Editing a nanobody against the HTH-type transcriptional repressor of iron proteins A

The target was the HTH-type transcriptional repressor of iron proteins A, from Burkholderiales.

Target sequence: MPITSAIPLEFQAHDRPVDALAKDYPDGHVVRPHSHRRAQLMYASAGILEVRTDTSFWVIPPQRALWIPANVTHEVRMRGKVEMRTVYVDVERLGMAAPDVPVVIRVSALLRELILRAMSLPPDWAPRGKDALVIALLLEEVEWKSDSPLHLQVPRDARLRKIFDTYLTTPADPRSLQDWAVEVGASSRTLERRFMTEFGLPFREWRQQMRLLGALPLLGAGRPITQVALEVGYDTPSAFSTMFRRFMGVTPSEYLTRARGPE

Starting nanobody, numbered sequentially along the chain: QVQLVESGGGLVQAGGSLRLSCTASGYTSNILFMAWYRQAPGKERELVAAITRRGLAVYADSVKGRFTISRDNTKNTVSLQMDSLKPEDTAVYYCNALVRRGGSSKLDPFWGQGTQVTVSS

Structure prediction before any mutation:
């Protein structure tokens, strides 16, 4: 019968185990590769975050956050005007169970409000009473899950890196696996094997995921769904919506409605 | 709906100990945390301690080091071990649960009836 002993949020002297930071960035701003000793719950209440580590790439819309463990080097590129509302967490000091790899977090309506409320705490907030409750609730509302369509491996193979970088900037690129094989100087069979090794996906499925990631900033910028479909390489809005729903669980229209949060 | 039933209050001499218990029933899966508040005559109700499902706790400064909150998630029970009691701890102690309203950022508090703790000098 487990009885969980309390771990006080505030008891480690005057040094706070959780800090909040709000900062706005223009479209295209890049926060260069860096790391820090506290874990980060990286969230933008507006705009899209493109986050990269040596091994991984994420596109984080306002309905999601990215948990980044302590000492993981990461770079962030802003798509659209970004309202960064980030929380730094000293996991070891709190004795908190948390992943040691980056994880995409679903941001519930409650978690969103708690993150925003944490940004309003005074710089010298007292780690007791109501202010500490906000932080405790925020940390409690974070739910860890695996498997996200918003994450892709950054490939190590130079040929795959070329293809990867192309689809980051030009998601509609029409080249087939065979076209790419010629371009990078490999057989189609060899290239498909490299896709399976590096991404765990055949080229066709991998490309669909890259196109999904390319679509999110365009949708967030308010582009019509019909235009987004063409810009990411789909001949019809129906085909785009089918792919989008397969990955995201909702249609693009439903996704945009949910981007405002619950009413 | 969440119903809260408290137990464990009573009369104790200064320096003594008491253990309060509160059991939640109803829609307990949506409880974000459980807490103890207290209210002395003529004073506002104040937070004493709170604990989340994962064991993160908050304490009032006046009870830090003397009181320990704990939680049994399988029984939906929160307990408050109160040691080194002082006459200033005399109050009605209320169990509280903070529940997420479905599909919303709004939170609903539910309260127990309260249990009297009296610390004599």
């Amino acid at each position: 019968m487990p009885i969980t002993s309390a771990i006080p949020l505030e008891f480690q002297a005057h040094d706070r185990p959780v800090d909040a930071l709000a900062k706005d960035y223009p479209d295209g701003h890049v926060v260069r590769p860096h790391s820090h000793r506290r874990a980060q719950l990286m969230y933008a209440s507006a705009g899209i975050l493109e986050v990269r580590t040596d091994t991984s790439f994420w596109v984080i819309p306002p309905q999601r956050a990215l948990w980044i463990p302590a000492n993981v080097t990461h770079e962030v590129r802003m798509r659209g005007k970004v309202e960064m509302r980030t929380v730094y967490v000293d996991v070891e000091r709190l004795g908190m169970a948390a992943p040691d790899v980056p994880v995409v977090i679903r941001v519930s309506a409650l978690l969103r409000e708690l993150i925003l409320r944490a940004m309003s705490l005074p710089p010298d907030w007292a780690p007791r009473g109501k202010d500490a409750l906000v932080i405790a609730l925020l940390l409690e509302e974070v739910e860890w899950k695996s498997d996200s369509p918003l994450h892709l491996q950054v490939p190590r193979d130079a040929r795959l890196r070329k293809i990867f970088d192309t689809y980051l900037t030009t998601p509609a690129d029409p080249r087939s696996l065979q076209d790419w094989a010629v371009e990078v100087g490999a057989s189609s069979r060899t290239l498909e094997r490299r896709f399976m090794t590096e991404f765990g996906l055949p080229f066709r499925e991998w490309r669909q995921q890259m196109r999904l990631l390319g679509a999110l900033p365009l949708l967030g910028a308010g582009r019509p769904i019909t235009q987004v479909a063409l810009e990411v390489g789909y001949d019809t809005p129906s085909a785009f919506s089918t792919m989008f729903r397969r990955f995201m669980g909702v249609t693009p229209s439903e996704y945009l409605t949910r981007a405002r949060g619950p009413e | 709906q969440v119903q809260l039933v408290e137990s464990g209050g009573g009369l104790v001499q200064a320096g003594g100990s008491l253990r309060l218990s509160c059991t939640a029933s109803g829609y307990t899966s949506n409880i974000l945390f459980m807490a103890w508040y207290r209210q002395a005559p003529g004073k506002e109700r104040e937070l004493v301690a709170a604990i989340t499902r994962r064991g993160l706790a908050v304490y009032a400064d006046s009870v830090k080091g003397r009181f320990t909150i704990s939680r049994d998630n399988t029984k939906n029970t929160v307990s408050l071990q109160m040691d080194s009691l002082k006459p200033e701890d005399t109050a009605v102690y209320y169990c509280n649960a903070l529940v997420r309203r479905g599909g919303s950022s709004k939170l609903d508090p539910f309260w127990g009836q309260g249990t009297q703790v009296t610390v004599s000098s």

All structures and binding effects described here were computed, and none was measured.

The first design combined R54K and V58F in the nanobody's CDR2, and the modelled interface deteriorated sharply. In the starting baseline, Arg54 hydrogen-bonded to the backbone of target Leu139 and Val142 and lay against Glu140, while binder Val58 nestled among target Arg128, Gly129, Ala132 and Leu133. The variant could not be placed reliably. A phenyl ring may have been too large for the valine's site, but the edits were not separated.

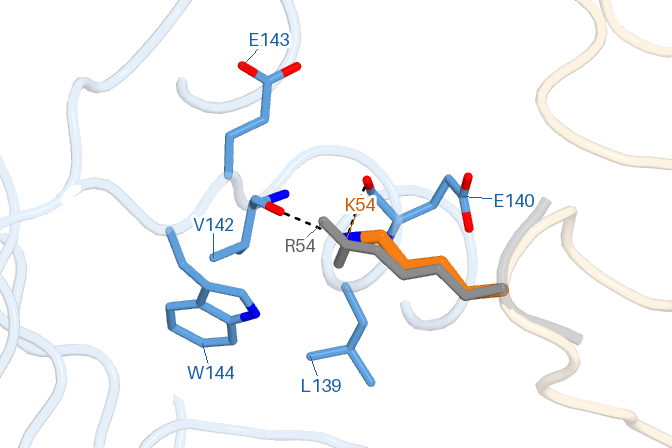
R54K beside target Leu139, Glu140 and Val142, with the old side chain gray, the new one orange and the target's residues blue. Only one of the repeated predictions is pictured each time, with dashes for its possible hydrogen bonds; the text counts only contacts that most of the models share.

With L32N in CDR1 and S105W in CDR3, the modelled interface deteriorated severely, leaving no trustworthy pose. Binder Leu32 had rested on target Leu137, and binder Ser105 against target Ala109 and Glu113. Either a polar amide on a hydrophobic patch or a bulky indole beside a helix could have been responsible.

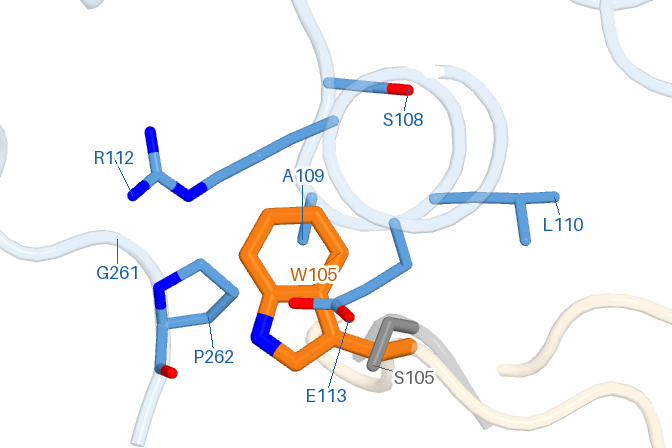
S105W laid onto the baseline's pose, near target Ala109, Leu110 and Glu113.

V58T, alone in CDR2, caused a large deterioration of the modelled interface. Valine's fit against target Ala132, Leu133 and their neighbours gave way to an uncertain placement. Threonine has nearly the same shape but swaps a methyl for a hydroxyl, so the site probably needed a nonpolar group. Burying a hydroxyl without a hydrogen-bond partner is costly.

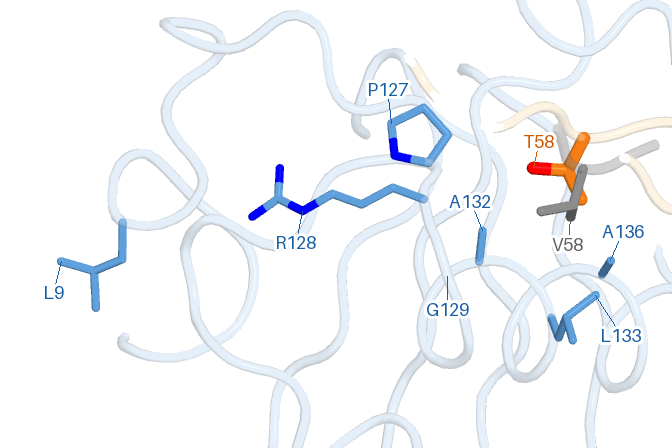
V58T among target Arg128, Gly129, Ala132 and Leu133.

The next design made A50F, I51P and R53L in CDR2, and the modelled interface deteriorated greatly. Binder Ile51 had leaned on target Ala6, while binder Ala50 and Arg53 only grazed target Leu133 and Glu140, respectively. No dependable pose remained. Proline may have distorted the strand entering the loop, though the added ring or lost charge could also have mattered.

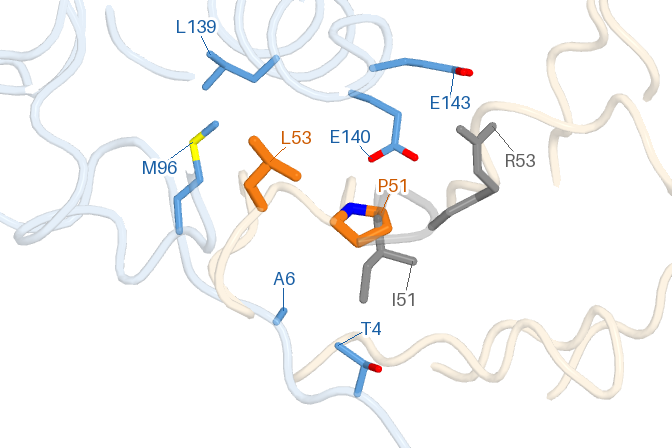
R53L and I51P laid onto the baseline's pose, near target Thr4, Ala6 and Glu140.

Pairing L98I with L107D in CDR3 made the modelled interface deteriorate steeply, with no clear binding mode. Binder Leu98 had only brushed target Leu137, whereas binder Leu107 sat against target Leu110. Putting a carboxylate into that hydrophobic contact was a plausible cause, although this design did not isolate it.

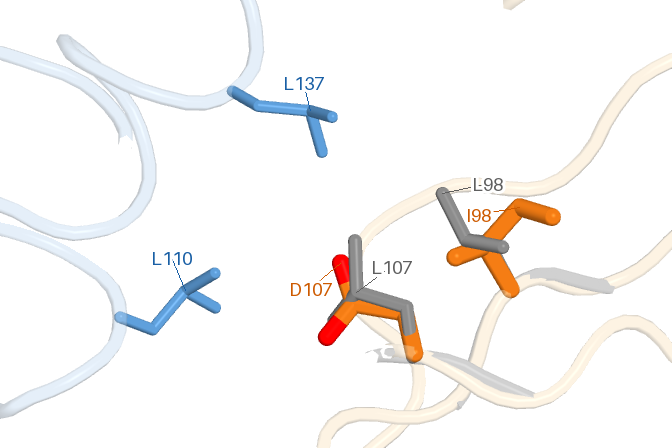
L107D and L98I laid onto the baseline's pose, with target Leu110 and Leu137.

R54N and A57L came next, both in CDR2, and the modelled interface deteriorated badly. The nanobody again had no settled position. Asparagine may have been too short to reach the target backbone as Arg54 had. Binder Ala57 had touched target Ala6 and formed backbone hydrogen bonds with Ile7 and Leu9, a close approach that leucine might have obstructed.

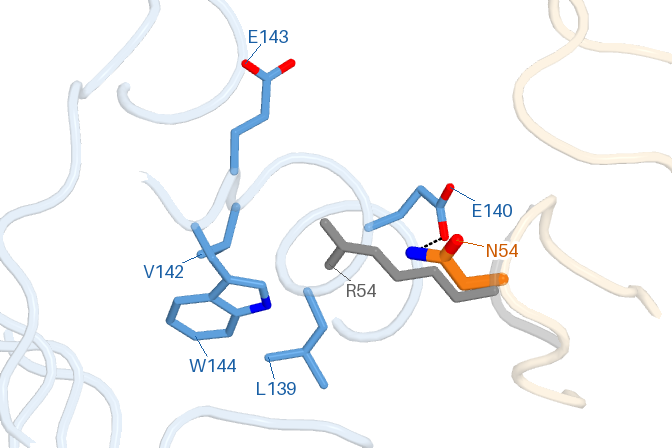
R54N near target Leu139, Glu140 and Val142.

When R54K was paired with L56Y in CDR2, the modelled interface improved greatly. Binder Leu56 had contacted just Leu139 on the target, but Tyr56 spread across target Ile7, Leu9, Ala136, Leu139 and Glu140. Binder Lys54 kept the hydrogen bond to the backbone of target Val142 and reached the backbone of Glu140 in place of Leu139. The ring's broader coverage was an appealing explanation, but neither edit was tested alone. Both entered the baseline.

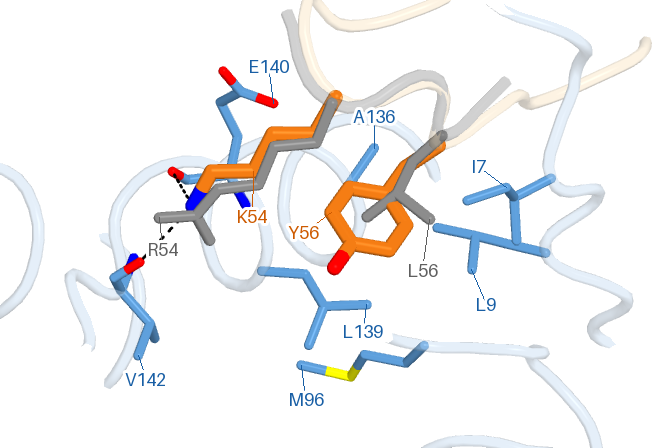
R54K and L56Y with target Ile7, Leu9, Ala136, Leu139, Glu140 and Val142.

On that baseline, K54R in CDR2 plus L98K in CDR3 produced a severe deterioration of the modelled interface. Lys54's hydrogen bonds to target Glu140 and Val142 could no longer be traced, as no reliable pose emerged. Arginine had been accommodated in the starting nanobody, which cast suspicion on the new charge near target Leu137. However, arginine might also have fitted poorly beside binder Tyr56.

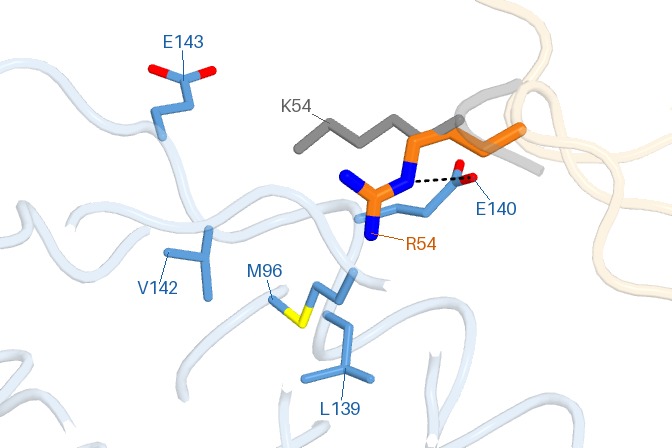
K54R near target Met96, Leu139, Glu140 and Val142.

After the single CDR2 edit R53Y, the modelled interface deteriorated sharply. Arginine had lightly touched target Thr4 and Glu140, and tyrosine only skimmed Glu140. Elsewhere, binder Ile51 lost target Ala6, and binder Gly55 and Tyr56 lost target Ile7. The edit may have shifted the loop or removed a useful attraction to the glutamate, since its slight direct contacts explained little.

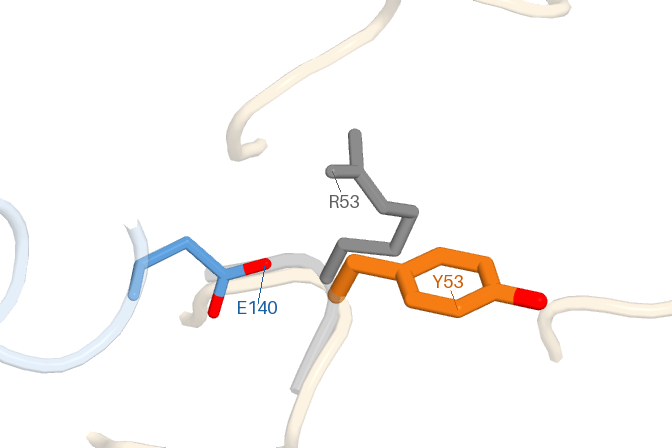
R53Y beside target Glu140.

The CDR3 edits V99S, S104T and S105A together improved the modelled interface. Binder position 99 had no persistent target contact before or after, and Thr104 grazed target Ala109 as well as the Leu110 that serine had brushed. Binder Ala105 sat against target Ala109 and Glu113, where serine had met Ala109 and Leu110, while binder Tyr56 lost target Leu9. A small methyl group may have suited that helix face, but no edit could be credited individually. All three were carried forward.

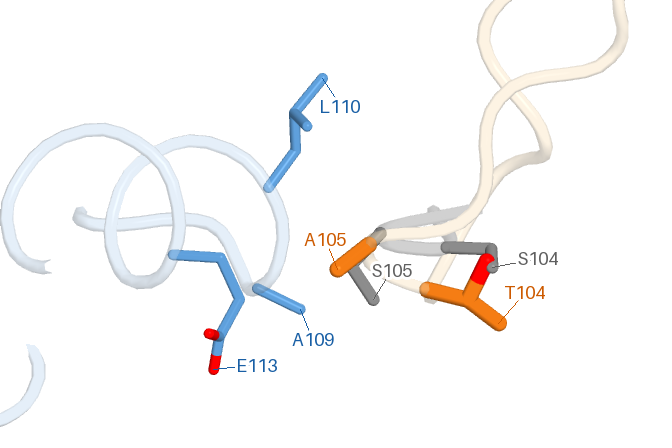
S105A and S104T with target Ala109, Leu110 and Glu113.

K54H was tried by itself in CDR2, and the modelled interface deteriorated drastically, yielding no credible pose. Lysine had donated hydrogen bonds to the backbone of target Glu140 and Val142, at the end of a helix where exposed carbonyls welcome a positive charge. Histidine, shorter and mostly neutral, probably could not do the same job.

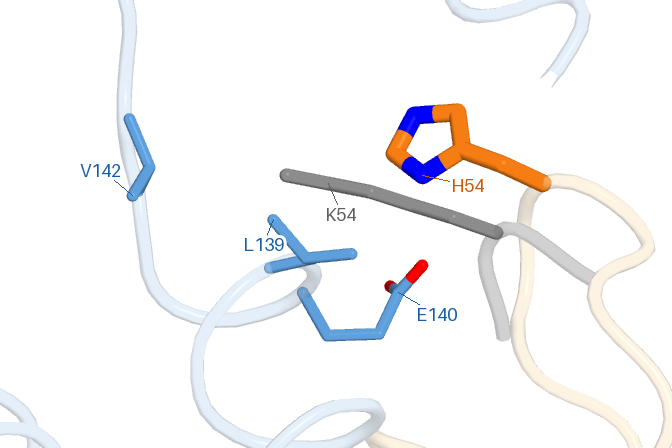
K54H near target Leu139, Glu140 and Val142.

With F33L in CDR1, the modelled interface improved, and the edit joined the baseline. Phenylalanine had contacted target Leu133 and Leu137, whereas leucine kept only Leu137. The contacts therefore did not explain the gain, though a smaller hydrophobic side chain may have let the surrounding residues settle more comfortably.

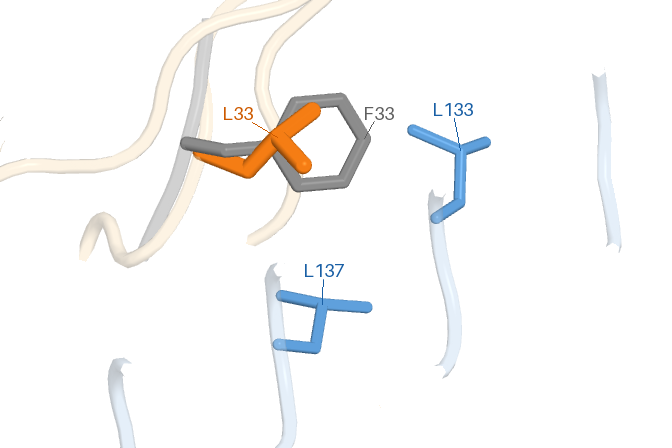
F33L with target Leu133 and Leu137.

A design carrying G55V in CDR2 and T104I in CDR3 made the modelled interface deteriorate. Binder Gly55 had no lasting target contact by this stage, while Val55 lay along target Thr4, Ser5, Ala6 and Ile7, with a backbone hydrogen bond to Ile7. Binder Ile104 grazed the same residues as threonine had. Binder Lys64 and Leu107 also gained contacts with target Glu10 and Leu137, respectively. These additions did not account for the outcome, but valine may have strained a turn better suited to glycine.

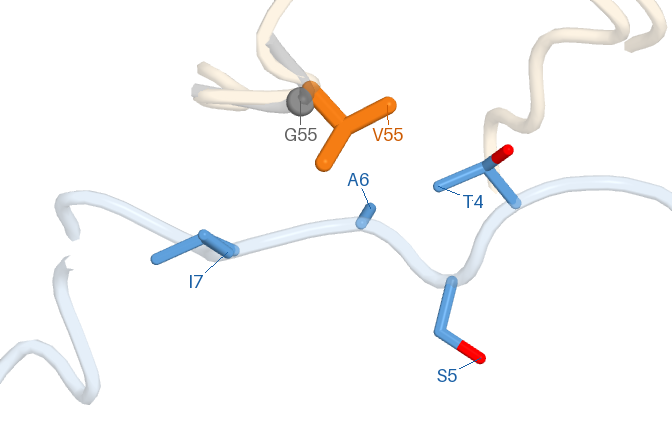
G55V alongside target Thr4, Ser5, Ala6 and Ile7.

L107D, alone in CDR3, brought a large deterioration of the modelled interface. Leucine had rested on target Leu110, but aspartate found no stable partner, and binder Ala105 lost target Ala109. This suggested that the leucine helped hold CDR3 against the helix, consistent with the earlier design containing L107D.

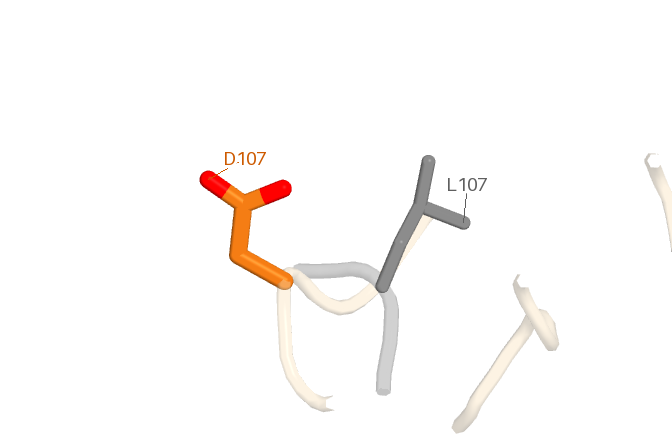
L107D, with the old binder laid onto the new pose and no target residue close enough to be drawn.

The best design overall carried F33L, R54K, L56Y, V99S, S104T and S105A. Its modelled interface was greatly improved over the start and was predicted with confidence.

Final nanobody: QVQLVESGGGLVQAGGSLRLSCTASGYTSNILLMAWYRQAPGKERELVAAITRKGYAVYADSVKGRFTISRDNTKNTVSLQMDSLKPEDTAVYYCNALSRRGGTAKLDPFWGQGTQVTVSS

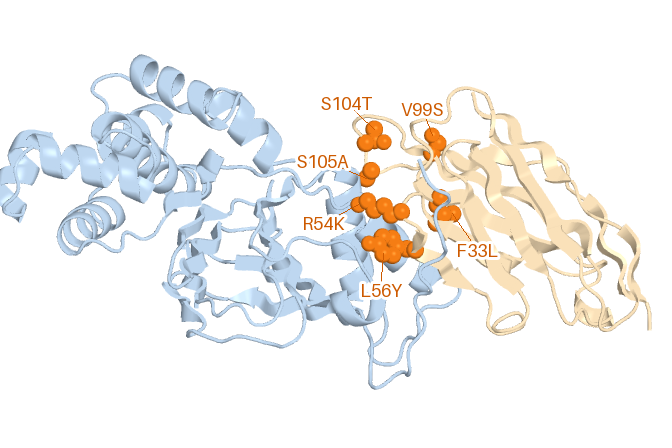
The whole final complex, with the target pale blue, the binder pale orange and the side chains that differ from the start as orange spheres.

Taken together, the predictions favored a binder that covered the target's hydrophobic helix faces with well-sized side chains. Binder Leu32 and Leu33 met target Leu137, binder Val58 met target Ala132 and Leu133, and binder Leu107 met target Leu110. The best design also placed an aromatic Tyr56 over target Ala136, Leu139 and Glu140, and a small Ala105 against target Ala109 and Glu113, though each arrived with other edits.

Around that patch, the predictions favored a long, positive side chain at binder position 54 to reach the target backbone near Val142. Binder Thr52 and the backbones of Arg53 and Lys54 hydrogen-bonded to target Glu140. Binder Asp61 and Arg100 formed salt bridges with target Arg128 and Glu141, respectively, although no edit tested them.

The clearest things to avoid, by these predictions, were a polar group at binder position 58, an acid at 107, histidine at 54 and tyrosine at 53. Extra contact alone was a poor guide, since the modelled interface improved with the smaller Leu33 and deteriorated in a design that touched more of the target's N-terminal stretch.